Interviewer: What surface of the target does the binder cover?

Designer: A largely hydrophobic helix near the N-terminus, together with neighbouring strands and loops. The target is a phage head-tail joining protein domain-containing protein from Planctomycetota. All structures and binding changes here are computed predictions, with no measurement to confirm them.

Interviewer: The target's sequence is: MTNLLKRGIEFLADKLKAYASQTVIYKRGADTVTICATFGKTNYQIEDDSGLKIGGEITDFLFSPSDLIIDGLLTLPKAGDQIQTDSAIYEAQFIGDGCWCYSDPYRKMIRLHTKEI

The starting design, an 86-residue minibinder, is: HIRVRLNPEKNEVELFPTLTASEGGISFWKKLFITAVIMSVLTGKPAEIFIYEKDENGNKKLIMDVILKLTEERKKNVDKIVADVQ

The predicted pose of the binder on its target:
Amino acid sequence: MTNLLKRGIEFLADKLKAYASQTVIYKRGADTVTICATFGKTNYQIEDDSGLKIGGEITDFLFSPSDLIIDGLLTLPKAGDQIQTDSAIYEAQFIGDGCWCYSDPYRKMIRLHTKEI
Amino acid sequence: HIRVRLNPEKNEVELFPTLTASEGGISFWKKLFITAVIMSVLTGKPAEIFIYEKDENGNKKLIMDVILKLTEERKKNVDKIVADVQ
């Protein structure tokens, strides 16, 4: 039943935010907002010029859609957005259809695809 | 029935929830989270949680993949985390 899985994913998302997230700075141009994000990863595969398939890994940041409020407006990630952690700056990275997706079928978490810059 | 597979070598926890999972309610999810926390503390590495279900053809389909990474402060407070979750 979707209700039981949905409850479990909601629980997991809540506990990840409470105990396993980090405070990061989300940047869009001159605007910033502080959010709590969890690390993730996305694996991808590309074909090089010689026809060989090369696998890669993208760093993801997972956070609640309700946290992304910029200039008083609830918004979604877009190209050019950045995340600053204590150690590095990451920029939204286009892979396939976009630079972000929902991490779960119930839209409890946004998954932003990034690359360290 | 919910099936769990632990891979301590890779710090991975796999979950296979079922549609009959009234027995797999919040109690199971609490155990999953606590297991990942303890595994991360004991190994010193982040723990990865995979949630699967079976697709129409019986193949496993990844629903969610998350990384549990504890700060050093939270690693010191594991007993409180476990108590709060239980």

Each mutant is made from the best binder so far, the parent, and compared with it. The first combines I49E and L68V. Ile49, in strand 3, grazes target Leu12, while Leu68, in strand 4, rests on target Leu16 and Ala20. Is the pair an upgrade?

Designer: No, a large predicted downgrade, with no reliable binding pose. Putting a charge near the hydrophobic helix could be responsible, as could shortening Leu68; this mutant cannot separate them.

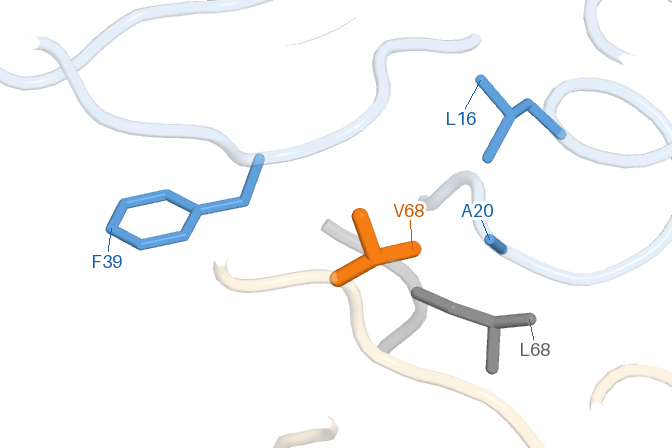
L68V beside target Leu16, Ala20 and Phe39, with the old side chain gray, the new one orange and target residues blue. Only one of the repeated predictions is pictured each time, with dashes for its possible hydrogen bonds; the text follows the consensus of the predictions, so the two can differ.

Interviewer: Next are M64Q and V82I. Met64, in strand 4, touches target Ile9, Asp104 and Met109; Val82, in helix 2, has no lasting contact. Does this mutant enhance binding?

Designer: Yes, it enhances predicted binding and becomes the parent. Gln64 lies against target Ile9 and Ser103 and hydrogen-bonds to the serine, while binder Val66 gains target Leu12. Ile82 makes no steady contact, so the hydrogen bond is a plausible cause, though neither substitution is isolated.

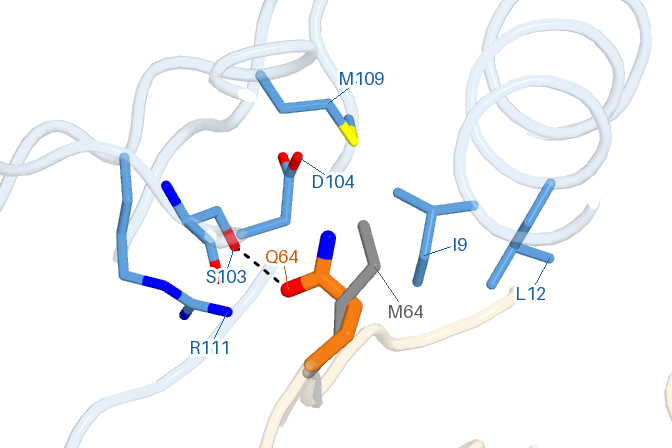
M64Q among target Ile9, Ser103, Asp104 and Met109.

Interviewer: In helix 1, Trp29 covers target Leu5, Gly8 and Phe11, and Phe33 meets target Lys15, Leu16 and Tyr19. True or false: W29L with F33Y changes binding very little.

Designer: False; predicted binding deteriorates sharply, and no dependable pose emerges. Losing the broad tryptophan ring, adding a hydroxyl at a greasy contact, or both may spoil the fit between the helices.

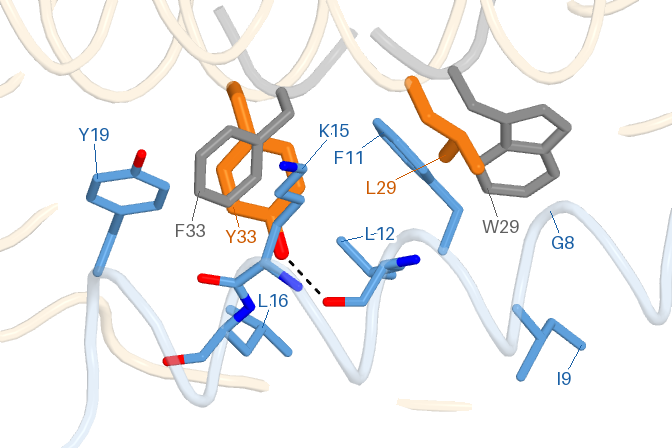
W29L and F33Y facing target Gly8, Phe11, Lys15, Leu16 and Tyr19.

Interviewer: In strand 4, Ile63 touches target Pro105, and Gln64 holds target Ile9 and Ser103. If the parent acquires I63Y and Q64Y, which way would binding move?

Designer: Far downward, most likely. Tyr63 reaches target Leu5 and Pro105, and Tyr64 meets target Ile9, Leu12 and Asp104. However, the hydrogen bond disappears, binder Val66 loses target Leu12, and binder Val85 loses target Tyr19. The rings may be crowding out existing contacts.

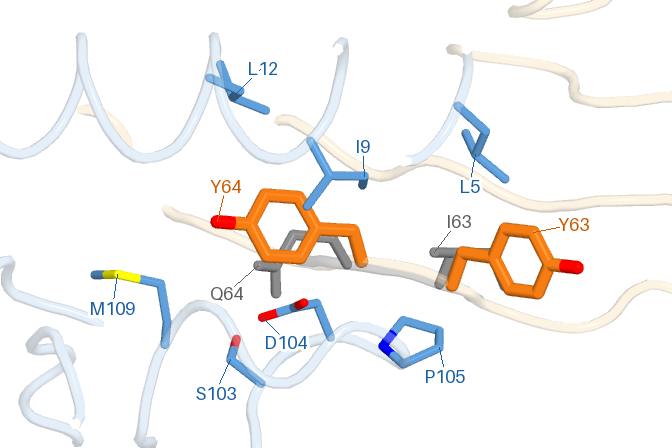
I63Y and Q64Y near target Leu5, Ile9, Ser103 and Pro105.

Interviewer: In strand 3, Glu48 forms a salt bridge with target Lys41, and Ile49 now sits against target Leu12. Is E48Q with I49K an upgrade?

Designer: No, a severe predicted downgrade, and the binder cannot be placed with confidence. The pair removes a salt bridge and puts a charge at a hydrophobic contact, and either could matter.

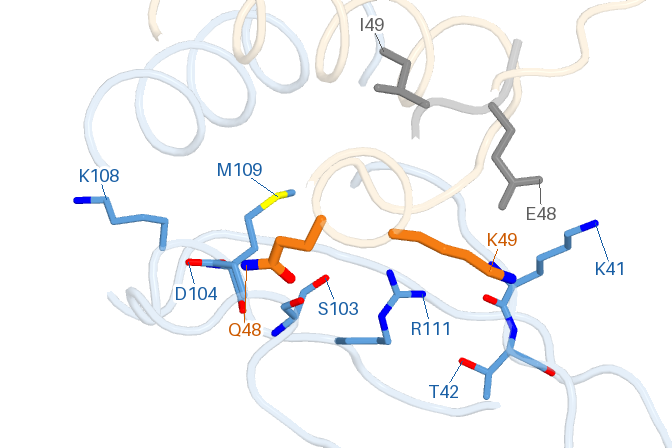
E48Q and I49K, laid onto the parent's pose, with target Lys41, Thr42, Met109 and Arg111.

Interviewer: Q64L replaces the glutamine that touches target Ile9 and hydrogen-bonds to target Ser103. Does it enhance binding?

Designer: No, it greatly reduces predicted binding. Leu64 contacts target Ser103 and Met109, and binder Val66 loses target Leu12. Gains elsewhere, including a backbone hydrogen bond between binder Ile67 and target Phe39, do not compensate. Leucine is close to glutamine in size, which suggests that the polar amide matters.

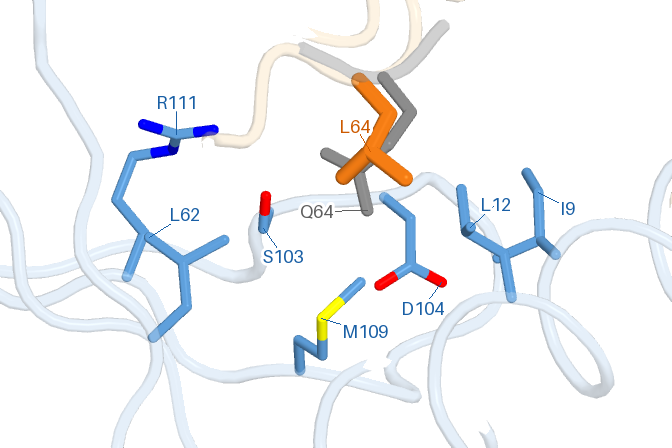
Q64L beside target Ile9, Ser103 and Met109.

Interviewer: I49A trims the side chain resting on target Leu12. True or false: binding changes very little.

Designer: False; modelled binding deteriorates badly, leaving no trustworthy pose. Alanine adds no charge, so hydrophobic bulk itself seems necessary here, whether for touching the target or for supporting the binder's fold.

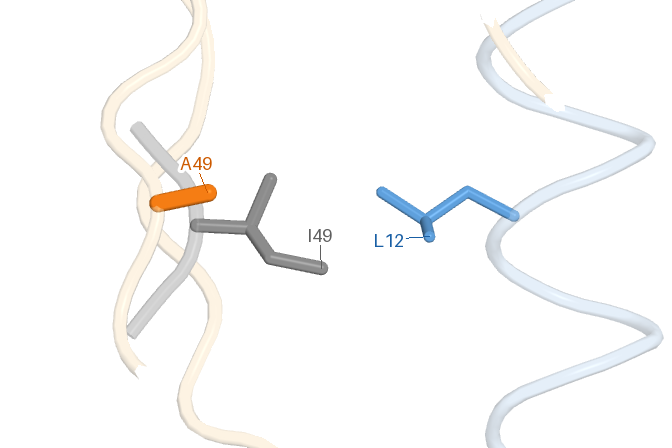
I49A next to target Leu12.

Interviewer: Ile67, in strand 4, lies across target Phe39, Gly40 and Lys41. Arg74, in helix 2, leans on target Tyr19 and hydrogen-bonds to the target backbone at Ala18, Tyr19 and Ser21. With I67L and R74K, where would binding move?

Designer: Probably nowhere; the prediction stays flat, and the parent is kept. Leu67 retains target Gly40 and Lys41, and Lys74 still touches Tyr19 but loses the hydrogen bonds. Binder Leu70 and Thr71 gain packing and a backbone hydrogen bond, respectively, with that tyrosine, perhaps offsetting the losses.

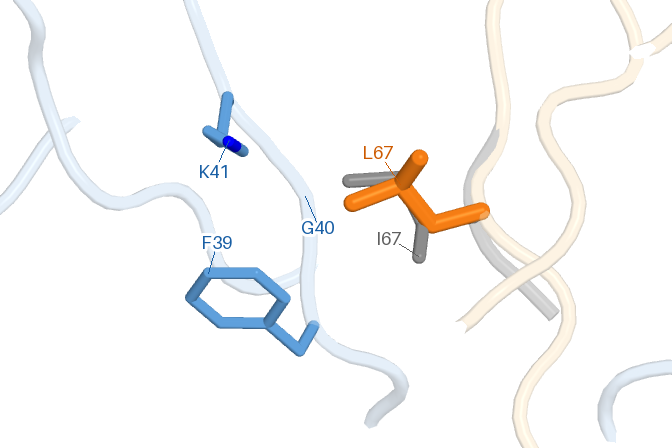
I67L against target Phe39, Gly40 and Lys41.

Interviewer: I67K changes that same isoleucine over target Phe39, Gly40 and Lys41. Is it an upgrade?

Designer: No, a large computed downgrade. Lys67 keeps only Phe39, adding a backbone hydrogen bond to it, and binder Val66 loses target Leu12. Since leucine appears tolerated, the trouble may be a positive charge close to target Lys41.

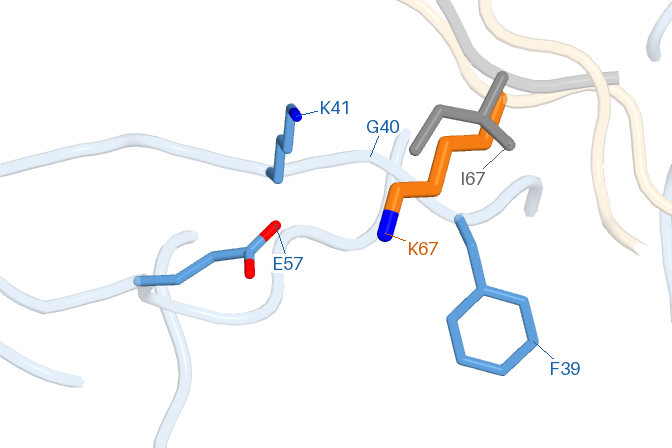
I67K with target Phe39, Gly40, Lys41 and Glu57.

Interviewer: L68N replaces the leucine on target Leu16 and Ala20. Does it enhance binding?

Designer: No, expected binding falls steeply, without a credible pose. Asparagine branches much as leucine does, but burying its amide against nonpolar side chains probably costs hydrogen bonds to water that nothing repays.

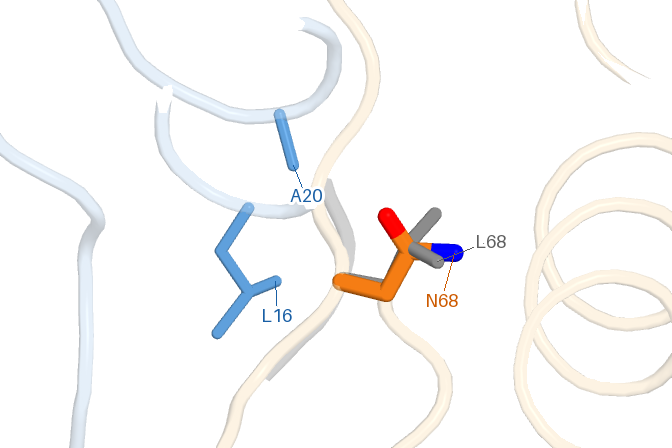
L68N beside target Leu16 and Ala20.

Interviewer: Phe33 meets target Lys15, Leu16 and Tyr19, and Lys69, in a binder loop, brushes target Ala20. True or false: F33W with K69L changes binding very little.

Designer: False; predicted binding deteriorates. Trp33 adds target Phe11 and Leu12, Leu69 still only skims Ala20, and binder Asp84 gains a salt bridge with target Lys15. Yet binder Leu68 loses target Leu16 and Ala20. The larger ring may lift it away, though K69L could contribute.

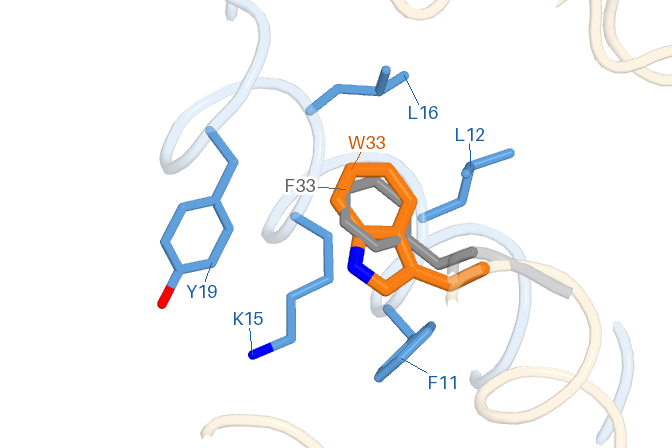
F33W among target Phe11, Leu12, Lys15, Leu16 and Tyr19.

Interviewer: Suppose the parent acquires L68K, where leucine touches target Leu16 and Ala20. Which direction would binding take?

Designer: Steeply downward, most likely, and no convincing complex is predicted. Lysine's long hydrocarbon stem apparently cannot make up for its charged tip. Together with asparagine, it points to a need for a nonpolar side chain.

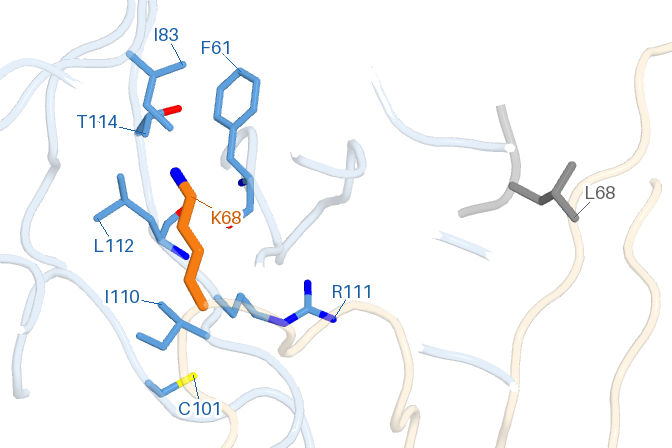
L68K, laid onto the parent's pose, with target Phe61, Ile110, Arg111 and Leu112.

Interviewer: Ser22, in a binder loop, has no stable contact, while Trp29 covers target Leu5, Gly8 and Phe11. Is S22M with W29T an upgrade?

Designer: No, a predicted downgrade. Met22 only grazes target Leu4 and Leu5. Thr29 touches target Gly8, Phe11 and Leu12 but misses Leu5, and binder Leu68 loses target Ala20. Glycine leaves a hollow on a helix that tryptophan may fill better, although the substitutions are not separated.

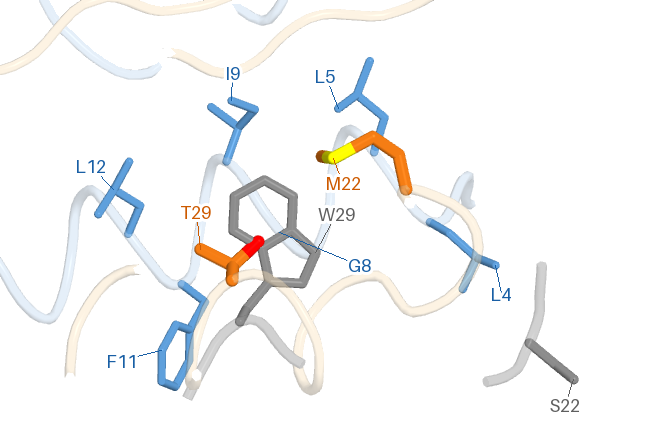
S22M and W29T near target Leu4, Leu5, Gly8 and Phe11.

Interviewer: Met39, in helix 1, has no persistent target contact, and Glu48 pairs with target Lys41. Does M39T with E48N enhance binding?

Designer: Yes, it enhances computed binding, and both carry into the new parent. Neither new residue holds on to the target, while binder Leu68 loses target Ala20 and binder Val85 loses target Tyr19. The contacts do not explain the gain, but that salt bridge appears dispensable.

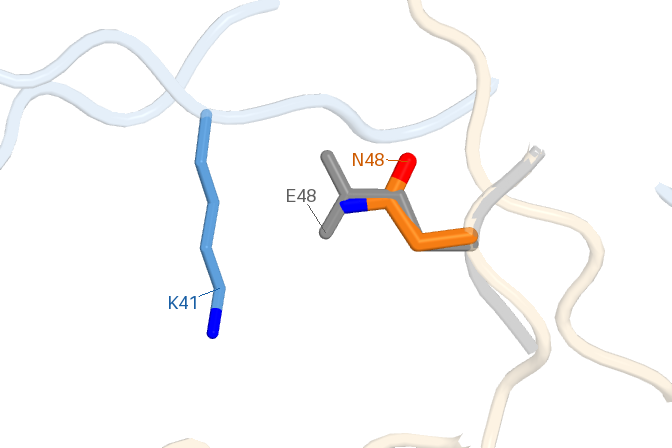
E48N beside target Lys41.

Interviewer: Gln64 still touches target Ile9 and hydrogen-bonds to target Ser103. True or false: Q64Y alone changes binding very little.

Designer: False; predicted binding deteriorates greatly. Tyr64 contacts target Ile9, Leu12, Ser103 and Asp104 without the hydrogen bond. Binder Ile51 loses target Ile9, and binder Val66 loses target Leu12. Like leucine, tyrosine seems unable to reproduce glutamine's polar contact while leaving its neighbours in place.

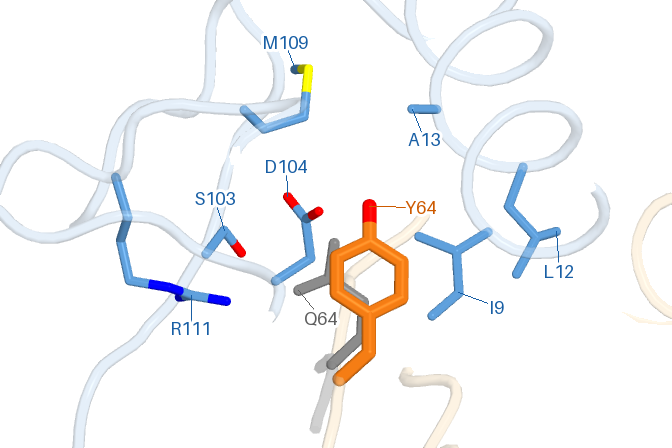
Q64Y among target Ile9, Leu12, Ser103 and Asp104.

Interviewer: If F33Y alone alters the ring on target Lys15, Leu16 and Tyr19, which way would binding move?

Designer: Far downward, the prediction says. Tyr33 touches target Phe11 and Lys15, abandoning Leu16 and Tyr19. Binder Trp29 loses target Leu5, and binder Ile51 and Gln64 lose target Ile9. The hydroxyl probably fits poorly in this snug, nonpolar site, shifting the wider interface.

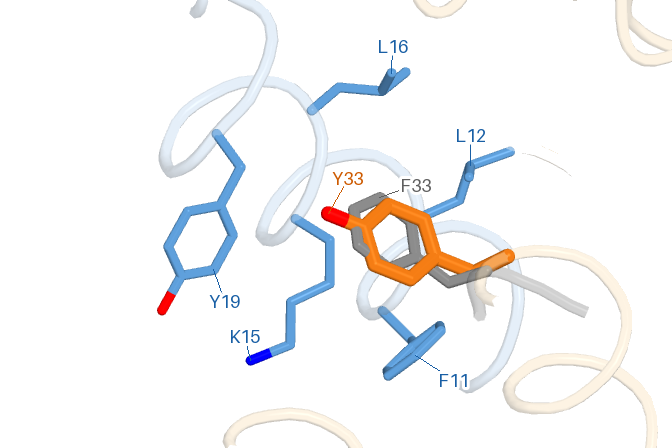
F33Y facing target Phe11, Lys15, Leu16 and Tyr19.

Interviewer: Asn48, in strand 3, has no regular partner on the target. Is N48R an upgrade?

Designer: Yes, a predicted upgrade, and it becomes the parent. Arg48 hydrogen-bonds to the backbone of target Lys41. Arginine near lysine might look unfavorable, but its length plausibly lets it reach a backbone carbonyl that asparagine cannot, and to which glutamate cannot donate a hydrogen bond.

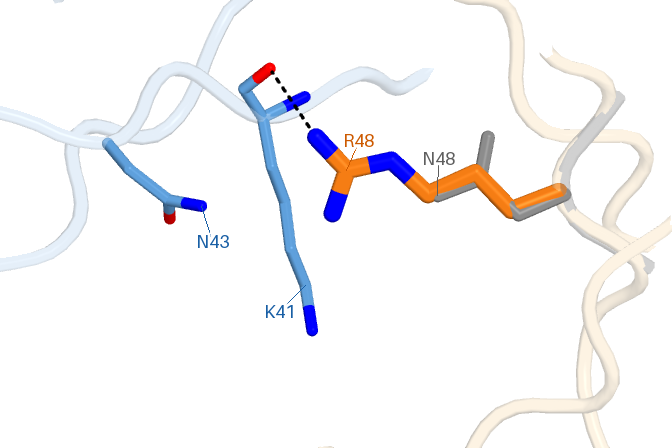
N48R with target Lys41 and Asn43.

Interviewer: Binder Glu12, in strand 2, forms a salt bridge with target Lys41 but lies near the like charge of target Glu57. Does E12Q enhance binding?

Designer: No, predicted binding is essentially unaltered, so the parent stays. Gln12 makes no lasting contact. Removing the charge may give up an attraction and a repulsion that roughly cancel.

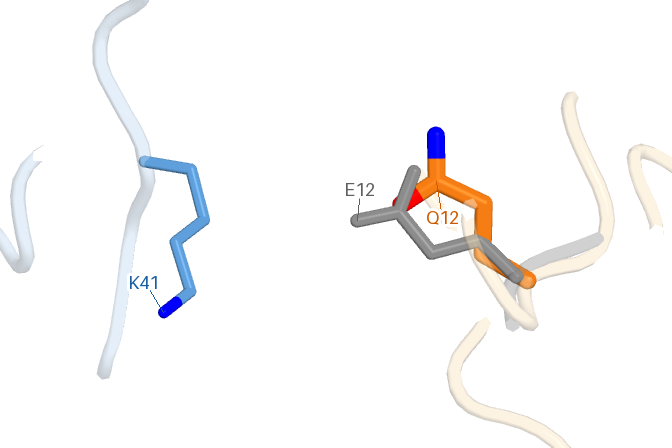
E12Q beside target Lys41.

Interviewer: E12I replaces the same glutamate near target Lys41 and Glu57. True or false: binding changes very little.

Designer: True, as modelled, and the parent is retained. Ile12 also has no steady contact. Similar outcomes for charged, polar and hydrophobic residues suggest that this position contributes little overall.

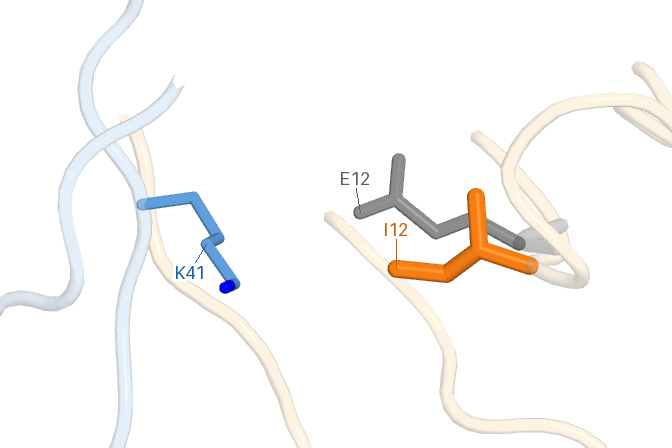
E12I next to target Lys41.

Interviewer: Which design is best overall?

Designer: The one carrying M39T, E48R, M64Q and V82I relative to the start. It is predicted to bind far better than the starting design, with a confidently modelled interface.

Its sequence is: HIRVRLNPEKNEVELFPTLTASEGGISFWKKLFITAVITSVLTGKPARIFIYEKDENGNKKLIQDVILKLTEERKKNVDKIIADVQ

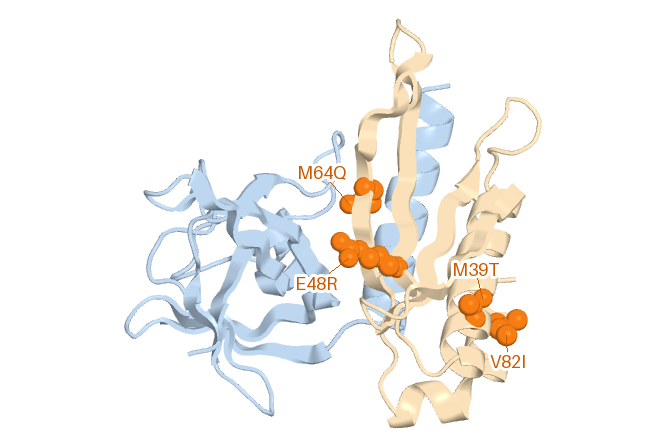
The whole final complex, with the target pale blue, the binder pale orange and side chains that differ from the start as orange spheres.

Interviewer: What does this target want from a binder?

Designer: The predictions favor closely fitted hydrophobic cover for the target helix. On the binder, that means phenylalanine at 33, isoleucine at 49, leucine at 68 and probably tryptophan at 29, although that position changes only in paired substitutions. At 67, isoleucine or leucine suits the target strand around Gly40.

Beside that patch, they favor well-placed hydrogen bonds, from binder Gln64 to target Ser103 and from binder Arg48 to the backbone of target Lys41. Salt bridges to that lysine seem optional, and binder position 12 is permissive.

They disfavor polar or charged residues at binder position 68, lysine at 67, shrinking 49, tyrosine and perhaps tryptophan at 33, and leucine or tyrosine at 64. A larger side chain that touches more of the target is a poor predicted trade when its neighbours lose their hold on target Ile9, Leu12 or Leu16.